The target is a bacterial S23 ribosomal protein, with this sequence: MDLAVESYEVTKDFPREEVYGLISQIRRAASSVPANIAEGHGRNATGSYVQHLKIAQGSLKELETHFILSSRLGFVSKDRIHVVMATSEEIGKMLRSLIRSLQEERNGRTT

The starting binder is a nanobody, numbered sequentially along its chain: QVQLQESGGGLVQAGGSLRLSCAASGSISNILPWGWYRQAPGKQRELVAVIISRFPAYADSVKGRFTISRDNAKNTVYLQMDSLRPEDTAVYYCNALVKDDSVRWYWGQGTQVTVSS

Co-folded model of the target and the binder:
């Protein structure tokens, strides 16, 4: 189960007409995370990879914010989004660790 | 002292399947991105798929046809390639960022995949 699939499954249960724009934003942010991970990896340049990973971090934060807002507005329960929020947190930790490691690789190459 | 060894390449008919393997040898305590690139003659090397922790990511050209996975017990990453097309013909390279005493990129020697029409 990846983040995009989990986000689509959760948003299927949202009230559609009142929140269509929010559903679209959630799904767009969820798709942006893996796209930036793949795009950055293909560059061969550590600095370019770090920039794409930072974009993925931003998309992940946007996704989390939208789900928190949706829960506070009563569109979805905290229990319903628990799995996708846990997945988002795991990805966030992974992105921070990867960025740190890539910066170590850059520094170890004696700039 | 890490070596990446690819296997599983070969000749296959269009529409067929292959499974590539990349075994890591040596002491590897932490591999962050582990993935596959390919290079066709006269073209630049391009990403095919990467797995970071348990999270795969794919190039658009292979989404839905290729599946990356890893087996941590065997220190091996796999690329299952289904619905192969002649455009998938390339040398496929395994690539990993490995953290031990230092953080370094490692590449395999490559394995040829040829898809005939």

All structures here are computed rather than measured, as is every judgment of whether a mutation strengthens, weakens or preserves binding.

## Design 1: Pro33 and Ala57

Mutating the binder's proline 33 to threonine and alanine 57 to valine raises the predicted affinity. In CDR1, Pro33 rests against the target's His41 and Leu98. Threonine keeps the Leu98 contact and brings a hydroxyl group, forming a hydrogen bond to His41. In CDR2, Ala57 touches the target's Ile37 and Ala38, while the larger valine lies against Pro34 and Ile37.

Other contacts come and go, with the binder's Leu32 reaching the target's Ser101 and its Phe55 reaching Met94. Neither mutation can be credited alone, and both carry forward as the current lead.

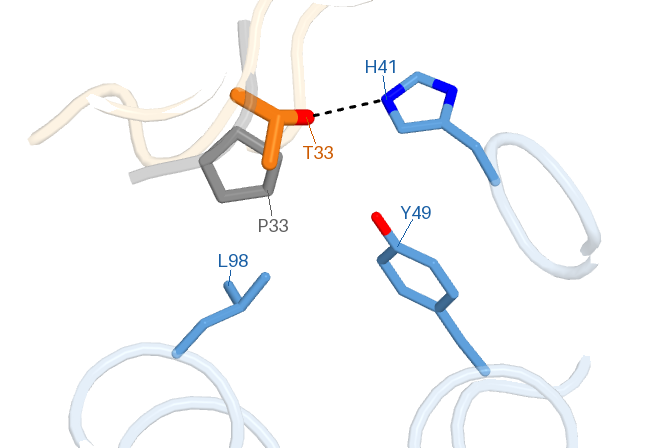
Proline 33 to threonine near the target's His41, Tyr49 and Leu98, with the old side chain gray, the new one orange and target residues blue. Here and below, any dashes link polar atoms that lie close in one sampled model; a bond that most other predictions lack is treated as absent in the text.

## Design 2: Asp100

If aspartate 100 were changed to asparagine, binding would probably be much the same. This CDR3 residue only grazes the target's Glu105, and asparagine makes no lasting contact. Removing a negative charge near a glutamate might seem helpful, but the position appears too peripheral for it to matter. The current lead is kept.

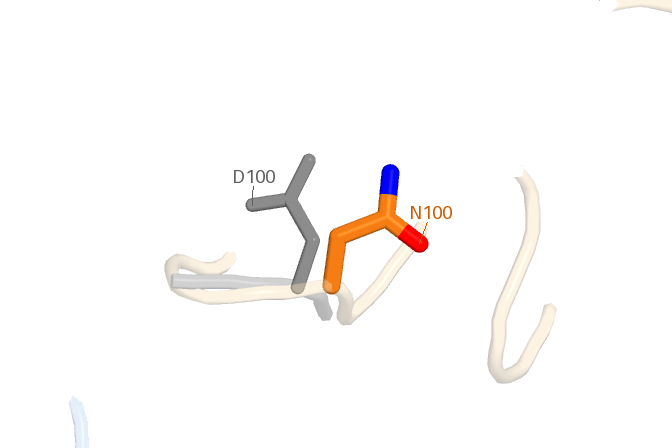
Aspartate 100 to asparagine, with no target residue close enough to draw.

## Design 3: Leu32 and Leu97

Changing leucine 32 to glycine together with leucine 97 to methionine is a probable severe impairment. In the current lead, Leu32 of CDR1 sits against the target's Leu98 and Ser101, while Leu97 of CDR3 just brushes its Leu102. The variant cannot be placed reliably on the target. Glycine removes a hydrophobic side chain and loosens the backbone, a plausible cause, but this design cannot separate the two mutations. Both are dropped.

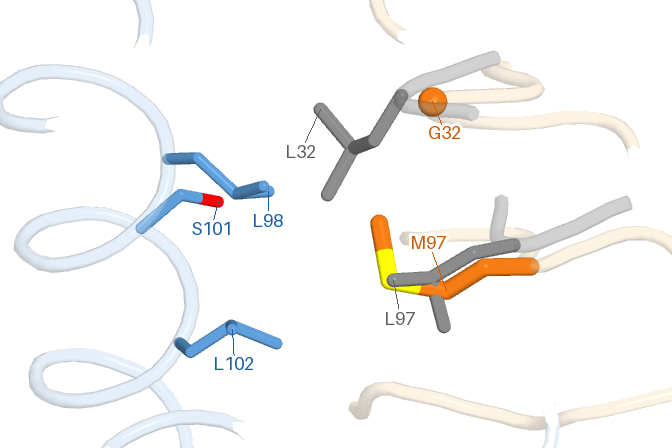
Leucine 32 to glycine and leucine 97 to methionine, with the target's Leu98, Ser101 and Leu102.

## Design 4: Ile52

The model suggests that mutating isoleucine 52 to threonine hinders recognition of the target. Ile52, in CDR2, spans the target's Met94 and Leu98, two nonpolar helix residues. Threonine retains only Met94. It shares isoleucine's branching but is shorter and polar, so it probably covers this oily surface less well. Isoleucine stays.

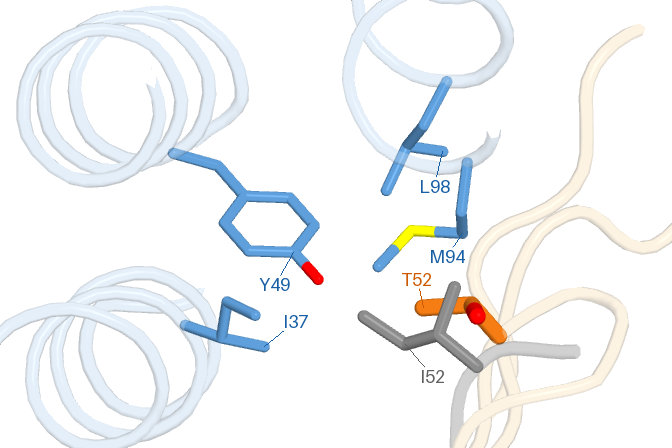
Isoleucine 52 to threonine, with the target's Ile37, Tyr49, Met94 and Leu98.

## Design 5: Asp100

When aspartate 100 becomes proline, predicted binding gets worse. Like asparagine, proline gives up the faint contact with the target's Glu105, so that loss does not explain the difference. Proline also restricts the backbone and may reshape CDR3. Elsewhere, the binder's Val57 loses touch with the target's Ile37. The mutation is set aside.

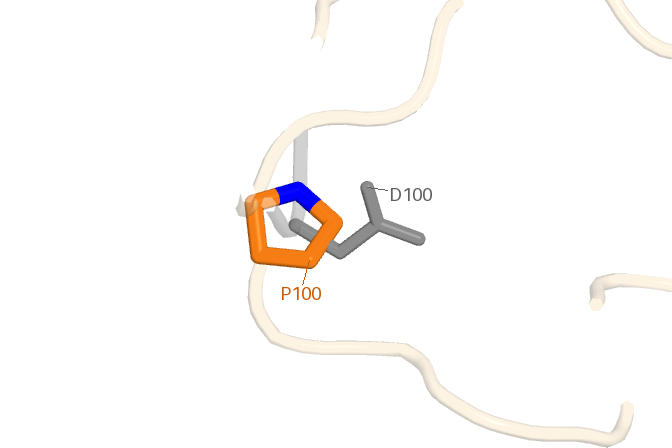
Aspartate 100 to proline, with no target residue near enough to be shown.

## Design 6: Trp105

On this prediction, changing tryptophan 105 to tyrosine would make binding stronger. In the current lead, this CDR3 tryptophan lies against the target's His41 and Gly42 and hydrogen-bonds to the backbone of Arg43. Tyrosine packs along all three loop residues, and the hydrogen bond moves to the backbone of Gly42. A smaller ring tipped with a hydroxyl seems to match this loop better. The design becomes the current lead.

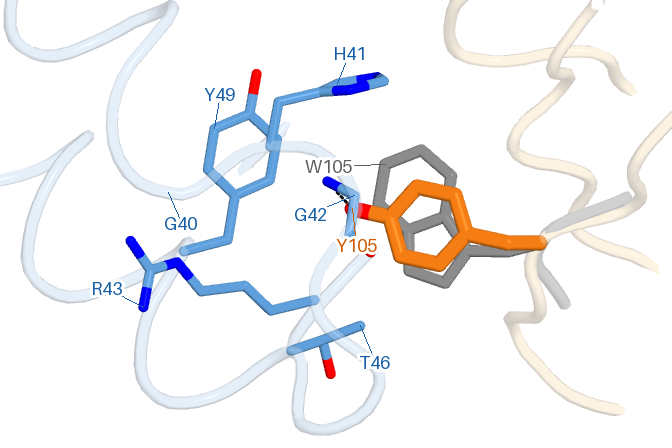
Tryptophan 105 to tyrosine, with the target's Gly40, His41, Gly42, Arg43, Thr46 and Tyr49.

## Design 7: Leu32

Mutating leucine 32 to valine lowers the predicted affinity. Leucine reaches both Leu98 and Ser101 on the target, whereas valine, a carbon shorter, only skims Leu98. A new contact between the binder's Ser102 and the target's Glu105 does not make up the difference. Hydrophobic character alone appears insufficient without leucine's reach and shape, and Leu32 is retained.

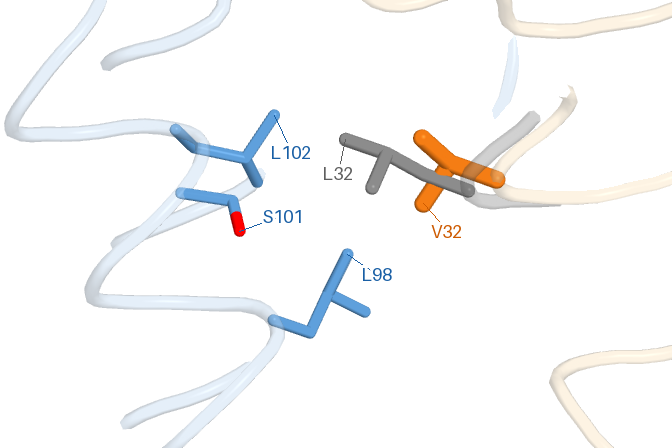
Leucine 32 to valine, with the target's Leu98, Ser101 and Leu102.

## Design 8: Tyr105

Were tyrosine 105 replaced by phenylalanine, binding would probably be compromised. The ring still lies along the target's His41, Gly42 and Arg43, but the hydrogen bond to the Gly42 backbone disappears. Since the two side chains differ only by a hydroxyl, the comparison suggests that this polar group contributes something that ring packing cannot supply. Tyrosine stays.

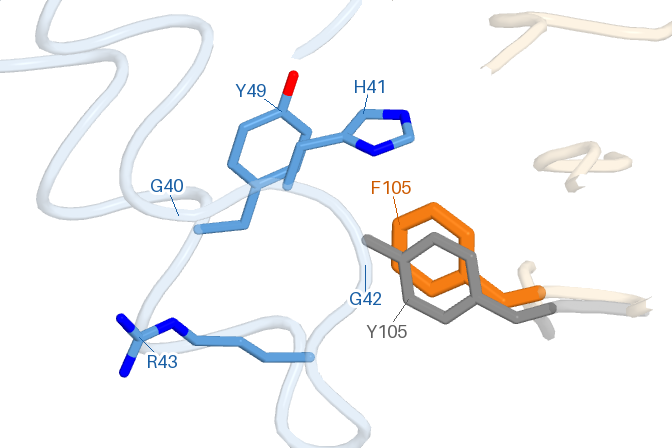
Tyrosine 105 to phenylalanine, with the target's Gly40, His41, Gly42, Arg43 and Tyr49.

## Design 9: Phe55

Changing phenylalanine 55 to lysine is likely to be a major setback for binding. Phe55, in CDR2, covers the target's Glu90, Ile91 and Met94, and the lysine variant has no dependable modelled position on the target. A positive charge might look attractive beside Glu90, but the other partners are nonpolar, and a flexible, charged chain is probably a poor substitute for a broad ring. The current lead stands.

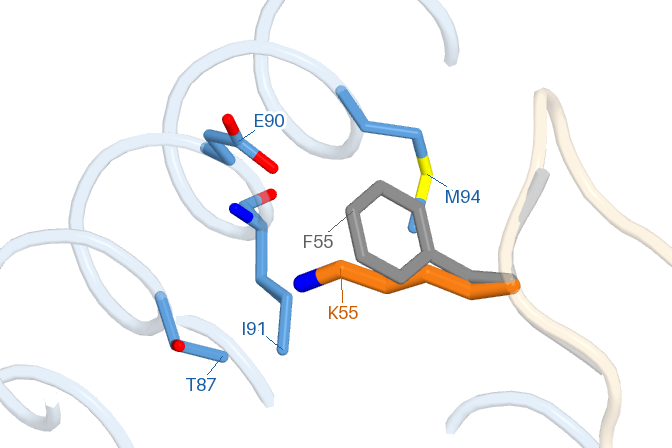
Phenylalanine 55 to lysine, laid onto the earlier design's pose, with the target's Thr87, Glu90, Ile91 and Met94.

## Design 10: Asp101

The model suggests that mutating aspartate 101 to glutamine has little effect on recognition. In the current lead, this CDR3 residue hydrogen-bonds through its backbone to the target's Arg106, while glutamine holds no consistent contact. The bond therefore seems dispensable, perhaps because it involves a mobile loop near the end of the target chain. The mutation is not adopted.

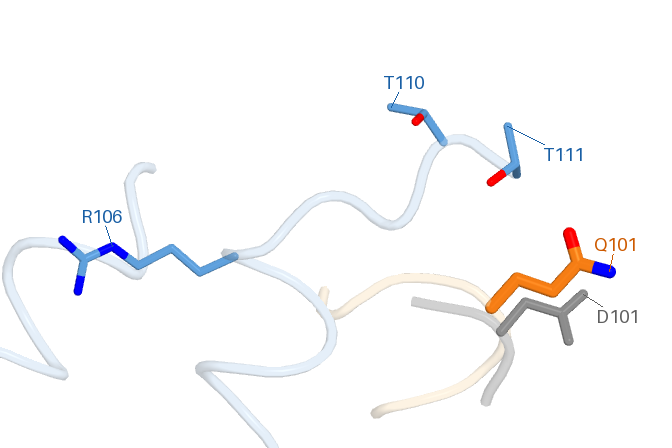
Aspartate 101 to glutamine, with the target's Arg106, Thr110 and Thr111.

## Design 11: Val50

When valine 50 becomes isoleucine, predicted binding gets better. Val50, in CDR2, rests on the target's His41. Isoleucine preserves that contact and also reaches the target's Ile37. The added carbon probably fills a small nonpolar gap while keeping the branched shape already accommodated there. This design takes over as the current lead.

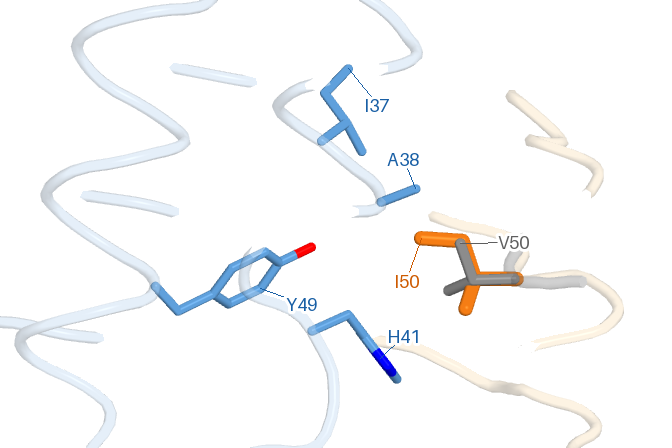
Valine 50 to isoleucine, with the target's Ile37, Ala38, His41 and Tyr49.

## Design 12: Val103

By this prediction, changing valine 103 to isoleucine would leave binding about the same. Val103, in CDR3, touches the target's Leu102, and isoleucine extends to Glu105 as well. Meanwhile the binder's Lys99 stops packing against the target's Ser101. The substitution that helps at position 50 here meets a charged neighbor, which may offer little hydrophobic reward. Valine is kept.

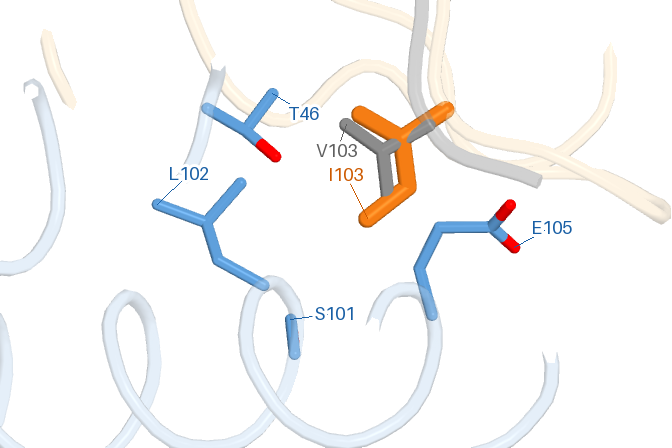
Valine 103 to isoleucine, with the target's Thr46, Ser101, Leu102 and Glu105.

## Design 13: Asn95

Mutating asparagine 95 to arginine sharply lowers the predicted affinity. Asn95, at the base of CDR3, makes only glancing contact with the target's His41, yet the arginine variant yields no trustworthy binding arrangement. So faint a contact does not account for the result. A long, charged side chain may crowd His41, which the binder's Thr33, Tyr37, Ile50 and Tyr105 already surround. Asparagine stays.

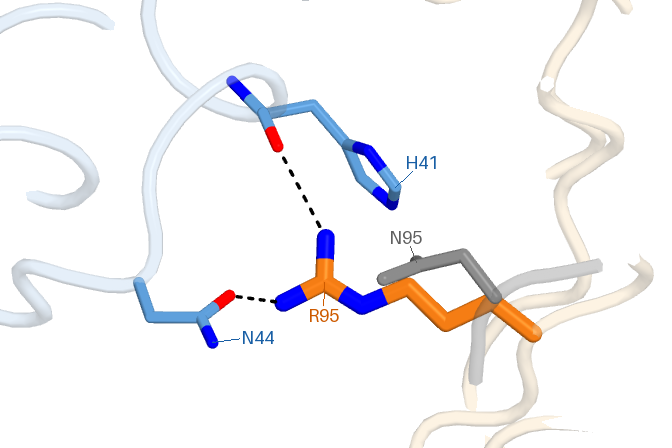
Asparagine 95 to arginine, with the target's His41 and Asn44.

## Design 14: Leu32

If leucine 32 were changed to threonine, binding would probably be badly compromised. Firm packing on the target's Leu98 and Ser101 dwindles to a light touch, and the binder's Lys99 loses a hydrogen bond to the Ser101 backbone. Threonine is short like valine but also polar, which may explain its larger penalty beside a leucine. The current lead is unchanged.

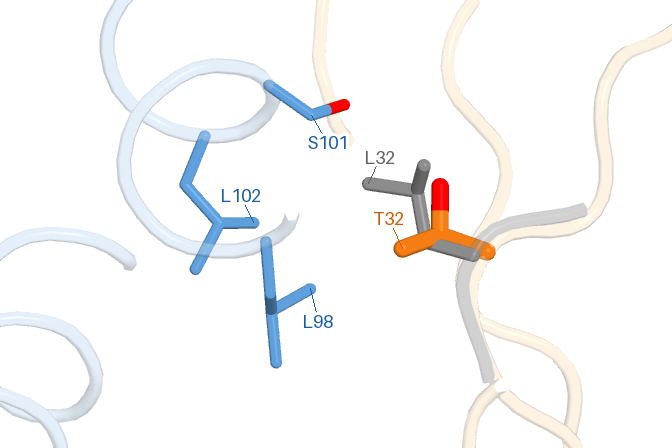
Leucine 32 to threonine, with the target's Leu98, Ser101 and Leu102.

## Design 15: Leu97

Changing leucine 97 to methionine, this time alone, is a probable wash. Leucine only grazes the target's Tyr49 and Leu102, whereas the longer methionine settles against both. The binder's Val103 also gains the target's Thr46, but Lys99 loses its bond to the Ser101 backbone, so the changes may cancel. The mutation is not carried forward.

This tolerance points to Gly32 as the likelier cause of the loss in design 3, although the current lead has changed since then.

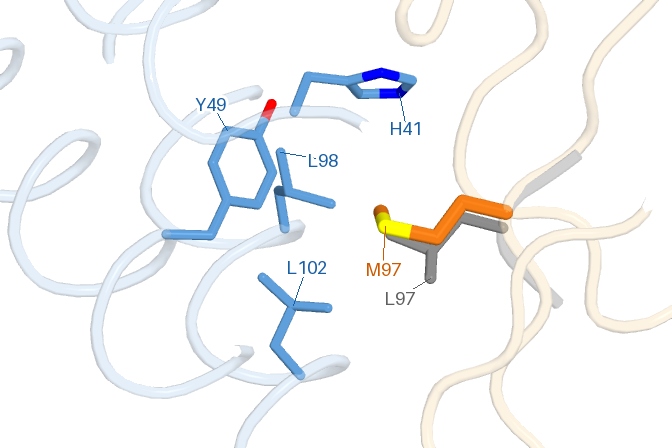
Leucine 97 to methionine, with the target's His41, Tyr49, Leu98 and Leu102.

## Design 16: Leu32

The model suggests that mutating leucine 32 to tyrosine greatly hinders recognition. Tyrosine still packs against the target's Leu98 and Ser101, so the position's own contacts do not explain the drop. CDR3, however, rearranges: Lys99 exchanges its hold on the target's Ser101 for a salt bridge to Glu105, and Val103 moves from Leu102 to Glu105.

The bulky ring may push the loop aside. With smaller residues also faring poorly, the site appears to need leucine's particular size and shape, and Leu32 remains.

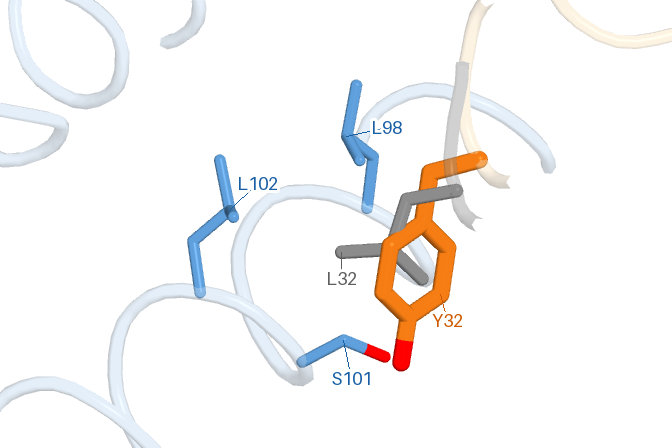
Leucine 32 to tyrosine, with the target's Leu98, Ser101 and Leu102.

## Design 17: Val57

When valine 57 becomes leucine, predicted binding gets worse. Both residues lie against the target's Pro34 and Ile37, so the larger side chain gains no new partner, and the binder's Lys99 again loses its bond to the Ser101 backbone. The local contacts give no clear cause, though leucine may fit less comfortably than compact valine. Valine is retained.

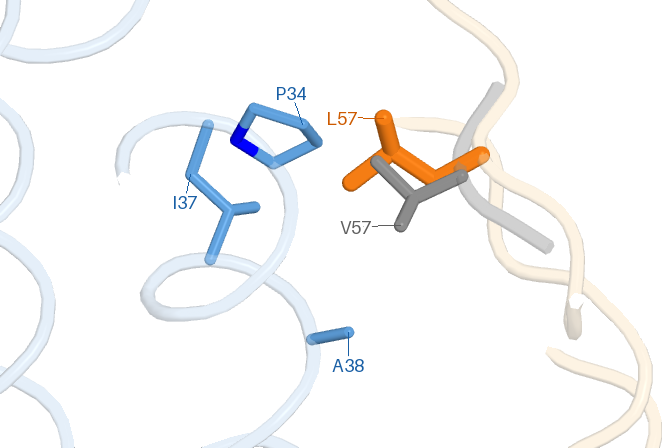
Valine 57 to leucine, with the target's Pro34, Ile37 and Ala38.

## The resulting binder

Design 11 is the best overall, combining Thr33, Ile50, Val57 and Tyr105. It is predicted to bind far better than the starting nanobody, and its interface is modelled with confidence.

Its sequence is: QVQLQESGGGLVQAGGSLRLSCAASGSISNILTWGWYRQAPGKQRELVAIIISRFPVYADSVKGRFTISRDNAKNTVYLQMDSLRPEDTAVYYCNALVKDDSVRYYWGQGTQVTVSS

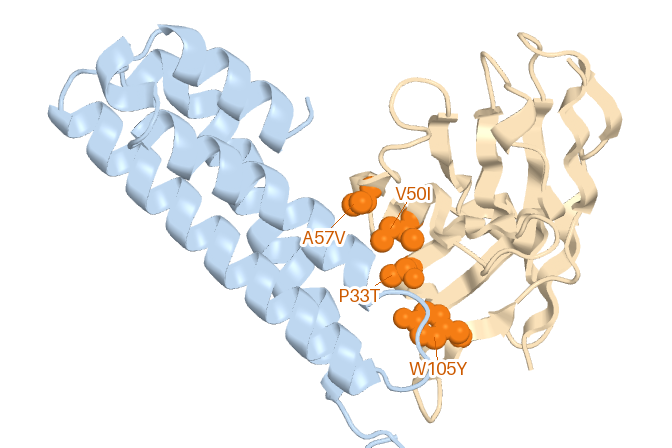
The whole final complex, with the target pale blue, the binder pale orange and side chains that differ from the start as orange spheres.

## What the target asks of a binder

The predictions favor a binder that surrounds the target's His41 and follows the adjoining loop. The binder's Thr33 and framework Tyr37 hydrogen-bond to His41, although Thr33 is tested only alongside Val57 and Tyr37 is never varied. Position 105 does best with tyrosine, which combines a ring against the loop with a hydrogen bond to the Gly42 backbone.

On the neighboring helices, the predictions favor well-fitted nonpolar side chains. The binder's Leu32 covers the target's Leu98 and Ser101, Ile52 spans Met94 and Leu98, and Phe55 lies over Glu90, Ile91 and Met94. Ile50 bridges the target's Ile37 and His41, and Val57 rests on Pro34 and Ile37.

The changes to avoid, by these predictions, are shrinking or enlarging Leu32, threonine at 52, lysine at 55, leucine at 57, arginine at 95, proline at 100 and loss of the hydroxyl at 105. Conservative substitutions at the binder's positions 97, 100, 101 and 103 are tolerated but bring no expected gain, even when they add contacts.